Client: How does the starting antibody Fv sit on TraM, a transcriptional repressor from Agrobacterium fabrum?

Target: MESEDATLTKKVELRPLVGLTRGLHPADLEKLTIDAIRAHRRLVEKADELFQALPESYKSGKEVGGPQHLCYIEASIEMHAQMSAVSTLISILGYIPNATVN

Starting design: VH: QVQLQQSGPRLVRPSQTLSLTCAISGDKDRSRFIAWSWIRQSPSRGLEWLGRTYFEGPGQNDYAVSVKSRITVNPDTSRNQFTLQLNSVTPEDTALYYCARSYTYDWIINKGFDYWGQGTLVTVSS VL: QSALTQPASVSGSPGQSITISCTGTSSDVGRYMIISWYQQHPDKAPKVLLYEDSQRASGVSSRFSGSKSGNTASLTISGLQAEDQADYHCSSLTRDGVWVFGGGTKLTVL

Backbone model:
């Protein structure tokens, strides 16, 4: 029978996080996960704000490139990367902690 | 204030395509994460989400597995409306159809359906 | 069979508090659910009450509150009033990106 770590690693997107968090006290793992969810929420808001600030031609894809467009793309990359981290941490934790309270 | 007004035929014959339109009016934010969905309701299945589209950005449509092979949801930004096409309908597709709005980025960042159309009862029968 | 299970009906008297449950039936949905709640009066579209398990939508009375423990979310209505008689639905966006709804609960105010 595969170990619990090996089984979880097959199921998560950012597999090295399983080993990185091994042995953490549940309260510490929960704190990391809550902080990651809050960071994800902020990154989603940032990317959305930068998208809305783009000229219409950039929103529609008629124009591309340049500093403003790259700024939005960079924020979007951070947002998607953070989503992968949050999804993995929630899978390791085994439930979604309450991140609405600061 | 966002308002959703539905239109479309109320009687469709089996094997034909069910087509509905949802017109959007009112002030609105152009967030790329505002999703526009079709949801239907029947006594046997309750509320059933069918699919969604986005107006802003390079969004991807998503559809419920149960209808994925038959459904298309199309945005029409020039008319500020979106449509449902459900192909090859059967009497099992008889339901009250709603359009609805939600803030939906992913399974963690979403806020449910805050605006709903008035509903359109569609009967599929010979 | 819905991935979210609700009781078919609940009842209460004016002034009382009642609770409606919503339980994830699969380990994946139940473990990772984030619940929104809707009220639906006869012949009307659903109206959002709560999202993110406990956050009230704009204009929703503080008599409506939500909580979640394990695989079960709860909607609590305090100070029950006649106009609270309606159907109540829970919903969640699954990790596969599809919305699921509970079967609905009919609340009768006696």
């Amino acid at each position: 029978m595969e170990s619990e770590d090996a089984t979880l690693t097959k199921k998560v997107e950012l597999r090295p996080l399983v080993g990185l968090t091994r042995g953490l006290h549940p309260a510490d793992l929960e704190k990391l996960t809550i902080d990651a969810i809050r960071a994800h929420r902020r990154l989603v808001e940032k990317a959305d704000e930068l998208f809305q600030a783009l000229p219409e031609s950039y929103k529609s894809g008629k124009e591309v490139g340049g500093p403003q467009h790259l700024c939005y793309i960079e924020a979007s990359i951070e947002m998607h990367a953070q989503m992968s981290a949050v999804s993995t941490l929630i899978s390791i934790l085994g439930y979604i902690p309450n991140a609405t309270v600061n | 204030q966002v308002q959703l007004q539905q239109s479309g035929p109320r009687l469709v014959r089996p094997s034909q395509t069910l087509s509905l339109t949802c017109a959007i009016s009112g002030d609105k934010d152009r967030s790329r994460f505002i999703a526009w969905s079709w949801i239907r309701q029947s006594p046997s299945r309750g509320l059933e989400w069918l699919g969604r589209t986005y107006f802003e950005g390079p969004g991807q449509n998503d559809y419920a597995v149960s209808v994925k092979s038959r459904i298309t949801v199309n945005p029409d930004t020039s008319r500020n409306q979106f449509t449902l096409q459900l192909n090859s309908v059967t009497p099992e597709d008889t339901a009250l159809y709603y359009c609805a709005r939600s803030y939906t980025y992913d399974w963690i960042i979403n806020k449910g359906f805050d605006y709903w159309g008035q509903g359109t009862l569609v009967t599929v029968s010979s | 069979q819905s991935a979210l299970t609700q009781p078919a009906s609940v009842s209460g008297s004016p002034g009382q508090s009642i609770t409606i449950s919503c339980t994830g039936t699969s380990s994946d949905v139940g473990r990772y659910m984030i619940i929104s709640w809707y009220q639906q009066h006869p012949d009307k579209a659903p109206k959002v009450l709560l999202y993110e398990d406990s956050q009230r939508a704009s204009g929703v009375s503080s008599r409506f509150s939500g909580s979640k423990s394990g695989n079960t979310a709860s909607l609590t209505i305090s100070g029950l009033q006649a106009e609270d008689q309606a159907d109540y639905h829970c919903s969640s966006l699954t990790r596969d990106g599809v919305w699921v709804f509970g079967g609905g609960t009919k609340l009768t105010v006696l």

Consultant: It lies mostly against helices. Heavy-chain CDR3 covers a largely hydrophobic stretch including target Val44, Met83 and Ile90, heavy-chain CDR1 meets target Asp48 and Phe51, and the light chain reaches the target loop around Ile96. Numbering is sequential along each chain. All structures and effects on binding here are computed, not measured.

Client: What comes of heavy-chain Tyr105Asn/Ile109Leu?

Consultant: It is level with the start by the score. Asn105 gives up the ring's contacts with target Met79 and His80 but hydrogen-bonds to target His40, which Leu109 no longer reaches. The start remains our baseline, the design to beat.

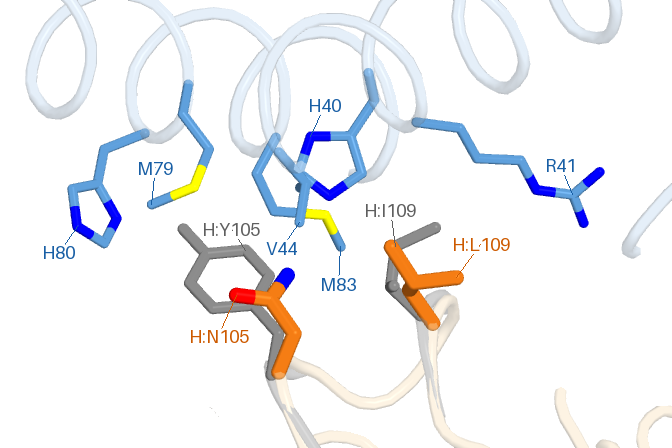
Heavy-chain Tyr105Asn/Ile109Leu near target His40, Val44 and His80, with old side chains gray, new ones orange and target residues blue. These views use one predicted model apiece and draw its polar contacts as dashes; only those that persist from model to model count as bonds in the text.

Client: And heavy-chain Ile109Asn with light-chain Met33Tyr/Ile34Leu?

Consultant: That is predicted to bind worse. Polar Asn109 loses isoleucine's packing against target His40, Arg41 and Val44, and light-chain Leu34 only grazes target Ile96. Reduced hydrophobic contact is a likely cause.

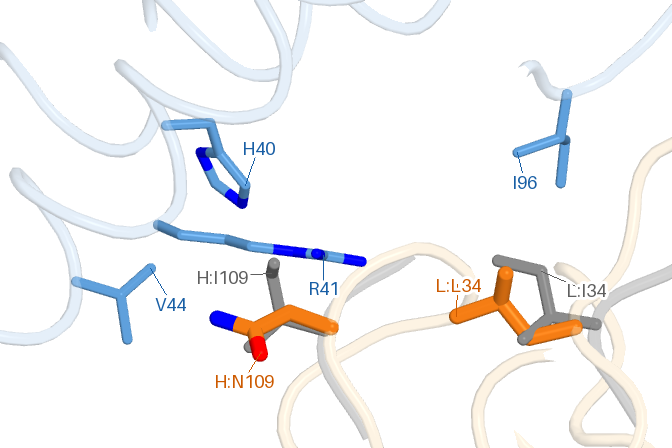
Heavy-chain Ile109Asn and light-chain Ile34Leu beside target His40, Arg41, Val44 and Ile96.

Client: What about heavy-chain Glu56Met with light-chain Arg31Val/Gln55Leu?

Consultant: Predicted binding hardly changes. Met56 stays against target Phe51 and removes a negative charge near the target's own Glu56, while Val31 settles against target Tyr95. These apparent gains do not displace the baseline.

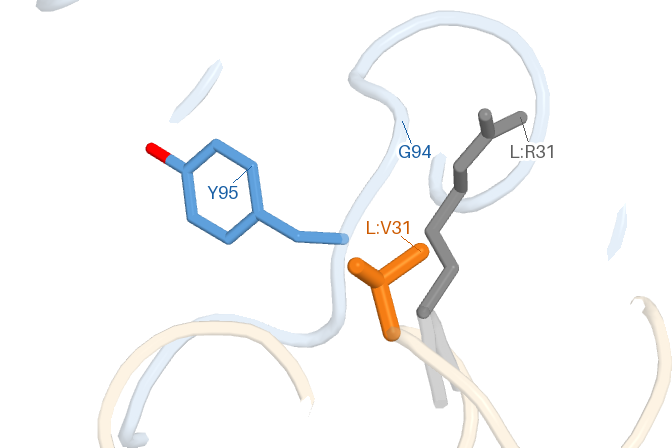
Light-chain Arg31Val beside target Gly94 and Tyr95.

Client: How does heavy-chain Arg32Gln/Ile109Phe with light-chain Arg95Glu fare?

Consultant: About even by the score. Gln32 preserves arginine's contacts with target Phe51 and Tyr72, and Phe109 still covers target Arg41 and Val44. Glu95 drops the hydrogen bond to target Ser91 at no evident net cost.

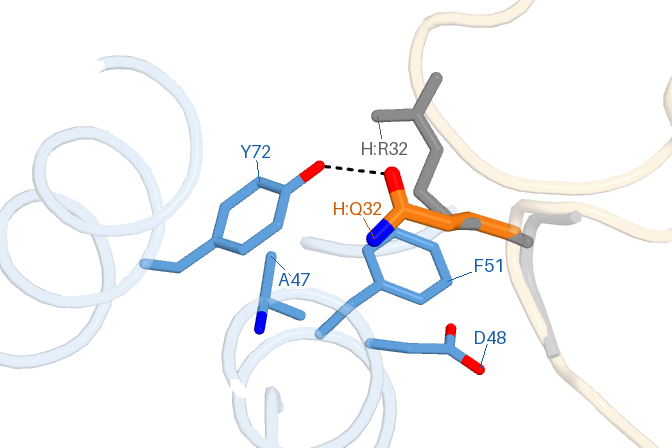
Heavy-chain Arg32Gln among target Ala47, Asp48, Phe51 and Tyr72.

Client: And heavy-chain Lys28Pro/Phe55Pro/Tyr103Arg?

Consultant: This step is superior by the score and becomes the baseline. Tyr103 only brushed target Asp48, whereas positively charged Arg103 forms a salt bridge with it. Neither proline makes lasting target contact, so charge pairing is the plausible explanation, though no variant isolates it.

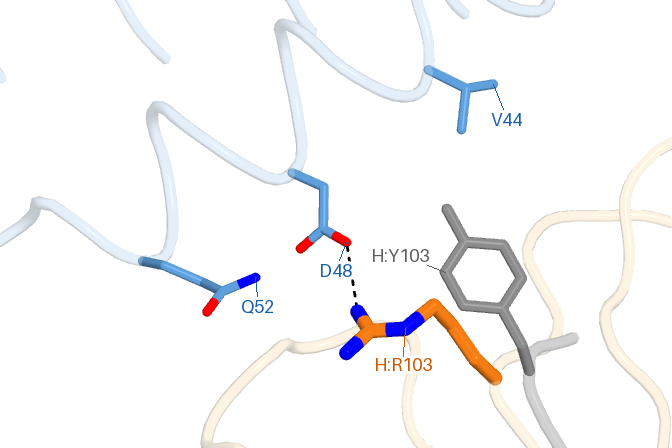
Heavy-chain Tyr103Arg near target Val44, Asp48 and Gln52.

Client: What does heavy-chain Arg30Lys/Arg32Pro/Asp106Asn do?

Consultant: It is inferior by the score. Lys30 rests against target Lys59 in place of arginine's salt bridge to target Glu56, and Pro32 cannot donate the hydrogen bond to target Tyr72. Asn106 keeps aspartate's contacts but loses its charge. The effects cannot be separated.

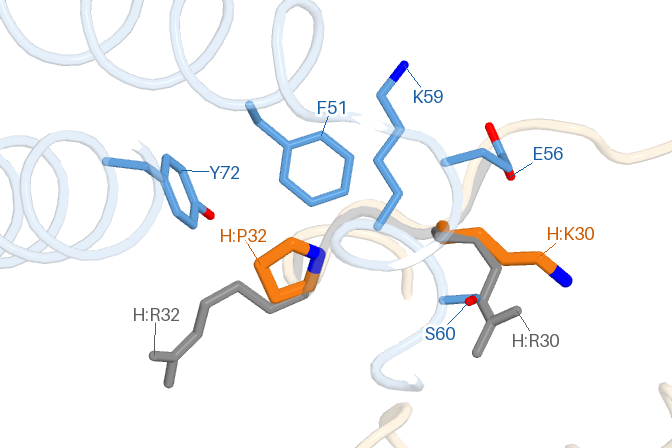
Heavy-chain Arg30Lys/Arg32Pro near target Phe51, Glu56, Lys59 and Tyr72, with the old binder overlaid on the new pose.

Client: And heavy-chain Arg32Pro/Pro55Phe with light-chain Arg31Lys?

Consultant: Predicted to bind better, so all three carry forward. Pro32 retains packing against target Phe51, the restored Phe55 has no stable target contact, and Lys31 loses arginine's hydrogen bond to the target Gly94 backbone. The contacts do not explain the gain.

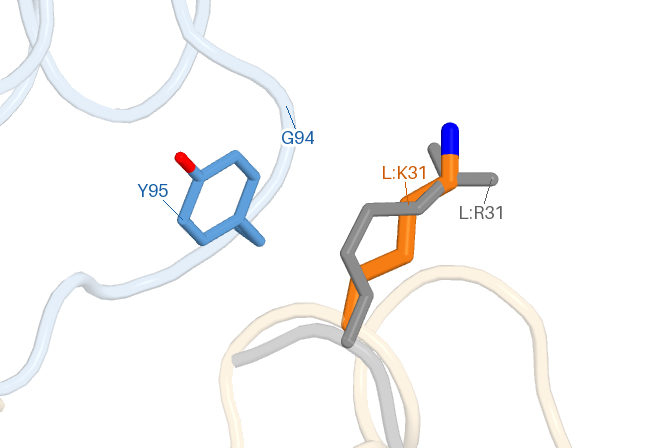
Light-chain Arg31Lys beside target Gly94 and Tyr95.

Client: How about heavy-chain Arg30Lys with light-chain Ile34Leu?

Consultant: The pair is inferior by the score. Lys30 gains a backbone hydrogen bond with target Gln52, and Leu34 still meets target Ile96. However, light-chain Tyr32 loses its packing there, so leucine's different branching may unsettle its neighbors.

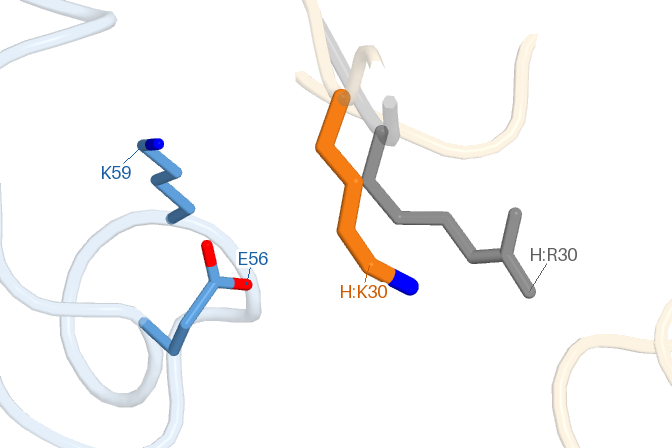
Heavy-chain Arg30Lys near target Glu56 and Lys59.

Client: And heavy-chain Arg30Lys/Gly59Trp?

Consultant: Predicted binding is worse, even though Lys30 gains a salt bridge to target Glu56. Trp59 finds no lasting partner on the target. Replacing flexible glycine with a bulky ring might strain the loop, but the contacts leave that open.

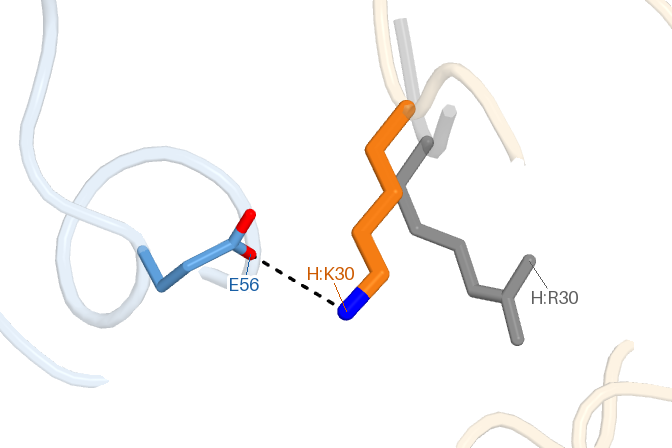
Heavy-chain Arg30Lys beside target Glu56.

Client: What about heavy-chain Phe33Tyr alone?

Consultant: It roughly ties by the score and is not kept. Tyrosine adds a hydrogen bond to target His80 and stays against target Met79, but the ring leaves target Asp48, apparently an even trade.

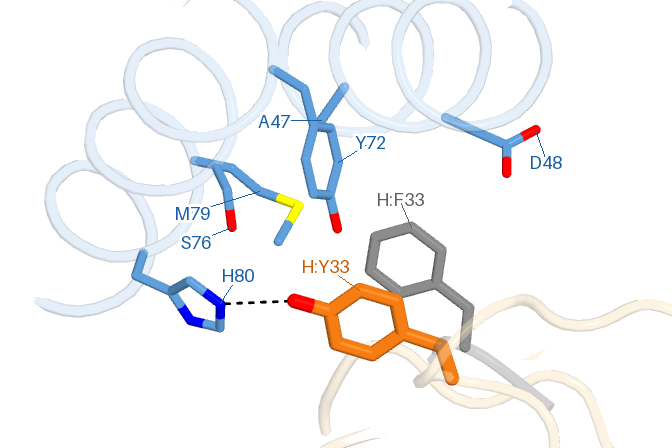
Heavy-chain Phe33Tyr among target Asp48, Met79 and His80.

Client: And heavy-chain Ile108Leu?

Consultant: Slightly superior by the score, it becomes the baseline. Packing moves from target Met83 and Ile90 to target Ile37 and Ile96. This lone mutation changes branching at the same size, suggesting that leucine's shape suits the hydrophobic patch a little better.

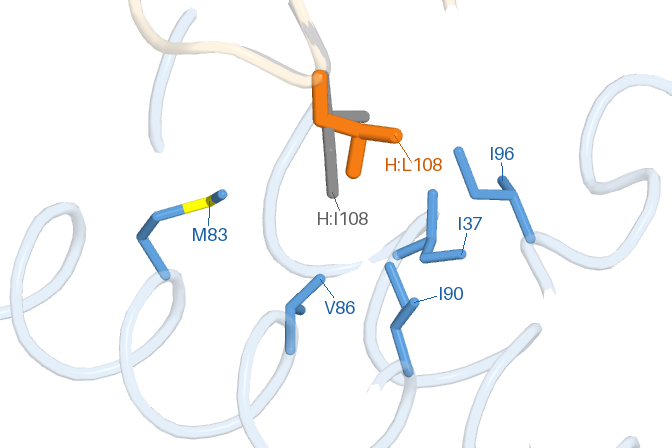
Heavy-chain Ile108Leu among target Ile37, Met83, Ile90 and Ile96.

Client: What follows from heavy-chain Glu56Tyr with light-chain Lys31Gln/Arg95Glu?

Consultant: No real change in predicted binding. Tyr56 adds aromatic packing against target Phe51, Gln31 stays peripheral, and Glu95 forfeits the hydrogen bond to target Ser91. Gain and loss may cancel.

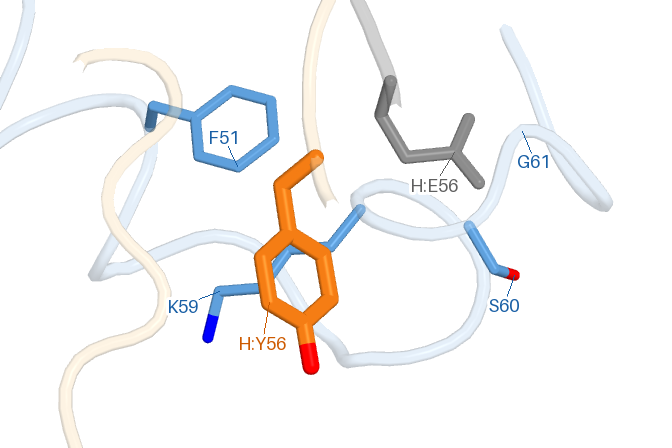
Heavy-chain Glu56Tyr near target Phe51 and Lys59.

Client: And heavy-chain Arg30Lys/Tyr105Val?

Consultant: This step is predicted to bind slightly better, and both mutations are kept. Val105 holds the packing against target Val44 while shedding tyrosine's contacts with target Asp48, which heavy-chain Ser31 and Pro32 now engage. Position 30 only skims the target either way. The smaller valine may let neighbors settle closer.

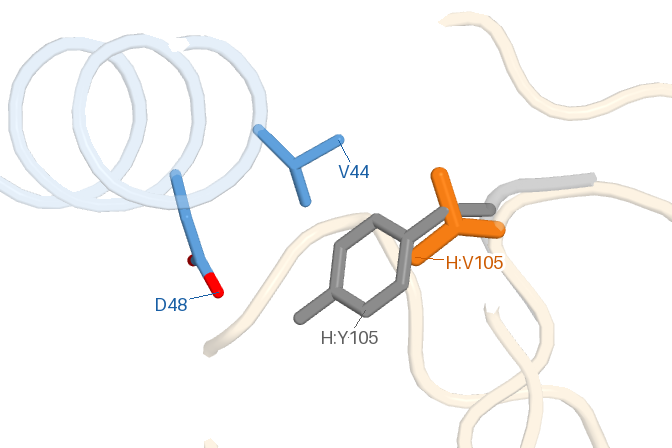
Heavy-chain Tyr105Val beside target Val44 and Asp48.

Client: How does heavy-chain Lys30Arg/Gly57Tyr compare?

Consultant: It matches the baseline by the score, which leaves the baseline in place. Arg30 forms a salt bridge to target Glu56 and Tyr57 bonds backbone to backbone with target Lys59, but heavy-chain Trp107 and Ile109 lose some central packing, perhaps offsetting those gains.

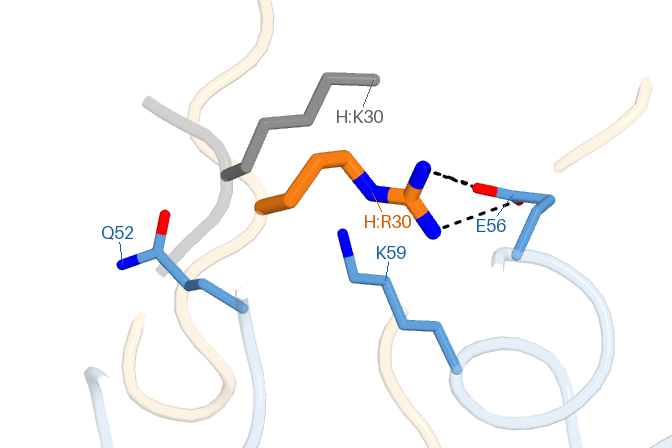
Heavy-chain Lys30Arg near target Gln52, Glu56 and Lys59.

Client: And heavy-chain Pro32Trp with light-chain Arg95Thr?

Consultant: Far inferior by the score. Trp32 keeps target Phe51 and exchanges target Asp48 for Met79, while Thr95 loses the bond to target Ser91. Heavy-chain Leu108 and Ile109 also lose packing, so the large ring may disturb the fit.

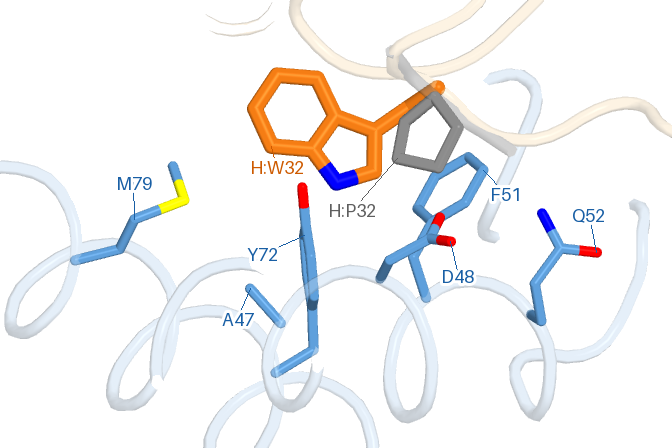
Heavy-chain Pro32Trp among target Asp48, Phe51 and Met79.

Client: What about heavy-chain Asp106Tyr with light-chain Arg95Asp?

Consultant: It is predicted to bind far worse. Tyr106 hydrogen-bonds to target His80 instead of His40, Asp95 fails to hold target Ser91, and the whole pose shifts. A bulky ring may not fit where the short aspartate sat, although either mutation could contribute.

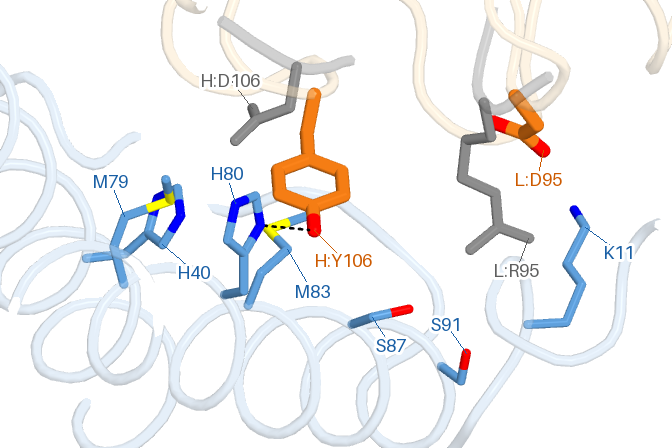
Heavy-chain Asp106Tyr and light-chain Arg95Asp near target His40, His80, Met83 and Ser91.

Client: And heavy-chain Leu108Trp with light-chain Lys31Val/Arg95Leu?

Consultant: By the score, this is far inferior. The binder cannot be placed reliably, so its new contacts are unknown. Leu108 sat among target Ile37, Ile90 and Ile96, where tryptophan may be too large, and Leu95 lacks a polar side chain for target Ser91.

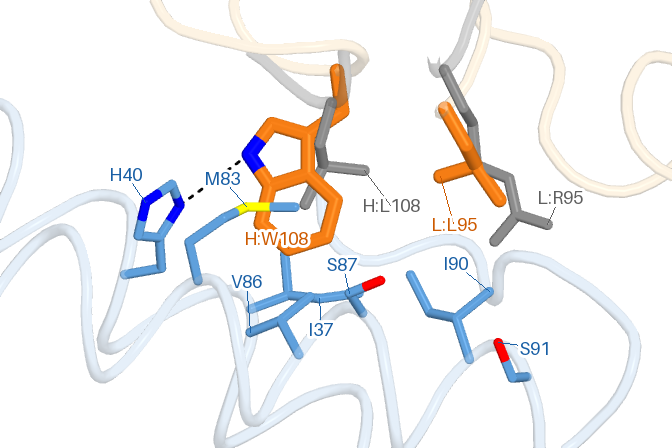
Heavy-chain Leu108Trp and light-chain Arg95Leu with target Ile37, Ile90 and Ser91.

Client: What does heavy-chain Pro32Gln do?

Consultant: Predicted binding stays about the same, so proline remains. Gln32 keeps target Phe51 and adds hydrogen bonds with target Ala47, Asp48 and Tyr72, but heavy-chain Leu108 and light-chain Tyr32 lose target Ile96. The polar gains may merely replace lost packing.

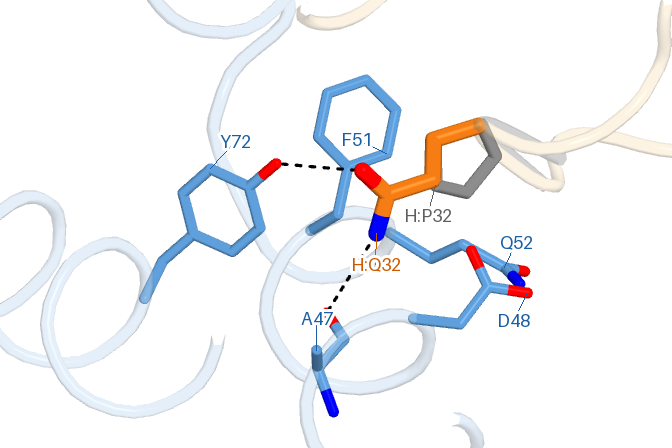
Heavy-chain Pro32Gln among target Ala47, Asp48, Phe51 and Tyr72.

Client: Which design comes out best overall?

Consultant: The one with heavy-chain Lys28Pro/Arg30Lys/Arg32Pro/Tyr103Arg/Tyr105Val/Ile108Leu and light-chain Arg31Lys. It is predicted to bind far better than the start, with a confidently modelled interface.

Its sequence: VH: QVQLQQSGPRLVRPSQTLSLTCAISGDPDKSPFIAWSWIRQSPSRGLEWLGRTYFEGPGQNDYAVSVKSRITVNPDTSRNQFTLQLNSVTPEDTALYYCARSRTVDWLINKGFDYWGQGTLVTVSS VL: QSALTQPASVSGSPGQSITISCTGTSSDVGKYMIISWYQQHPDKAPKVLLYEDSQRASGVSSRFSGSKSGNTASLTISGLQAEDQADYHCSSLTRDGVWVFGGGTKLTVL

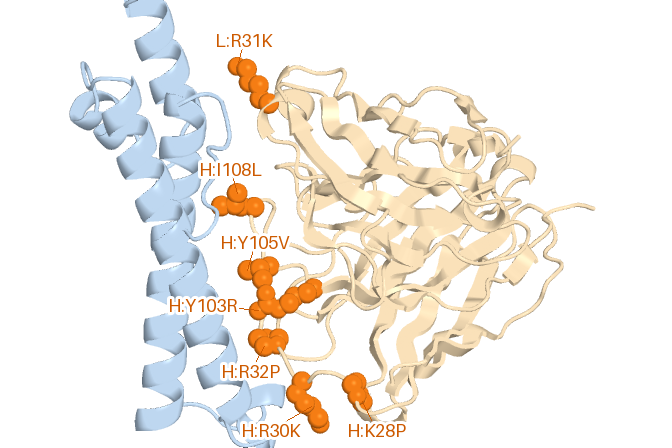
The whole final complex, with the target pale blue, the binder pale orange and side chains that differ from the start as orange spheres.

Client: So what does this target want from a binder?

Consultant: The predictions favor a closely fitted hydrophobic center with polar partners around it. In heavy-chain CDR3, that means Val105 and Ile109 against target Val44, Trp107 across target Met83 and Ile90, and Leu108 among target Ile37, Ile90 and Ile96. Heavy-chain Arg103 supplies positive charge for target Glu45 and Asp48, and short heavy-chain Asp106 hydrogen-bonds to target His40. Proline or glutamine suits heavy-chain position 32 beside target Phe51, with an aromatic ring at position 33. Light-chain Tyr32 and Ile34 cover target Ile96.

The predictions disfavor combinations with large aromatics at heavy-chain 32, 106 or 108, asparagine at heavy-chain 109, or leucine at light-chain 34. Each of the steepest drops also replaced light-chain Arg95, so keeping its bond to target Ser91 is prudent, though glutamate is tolerated there. Extra contacts at the rim appear to offer little when central packing is lost.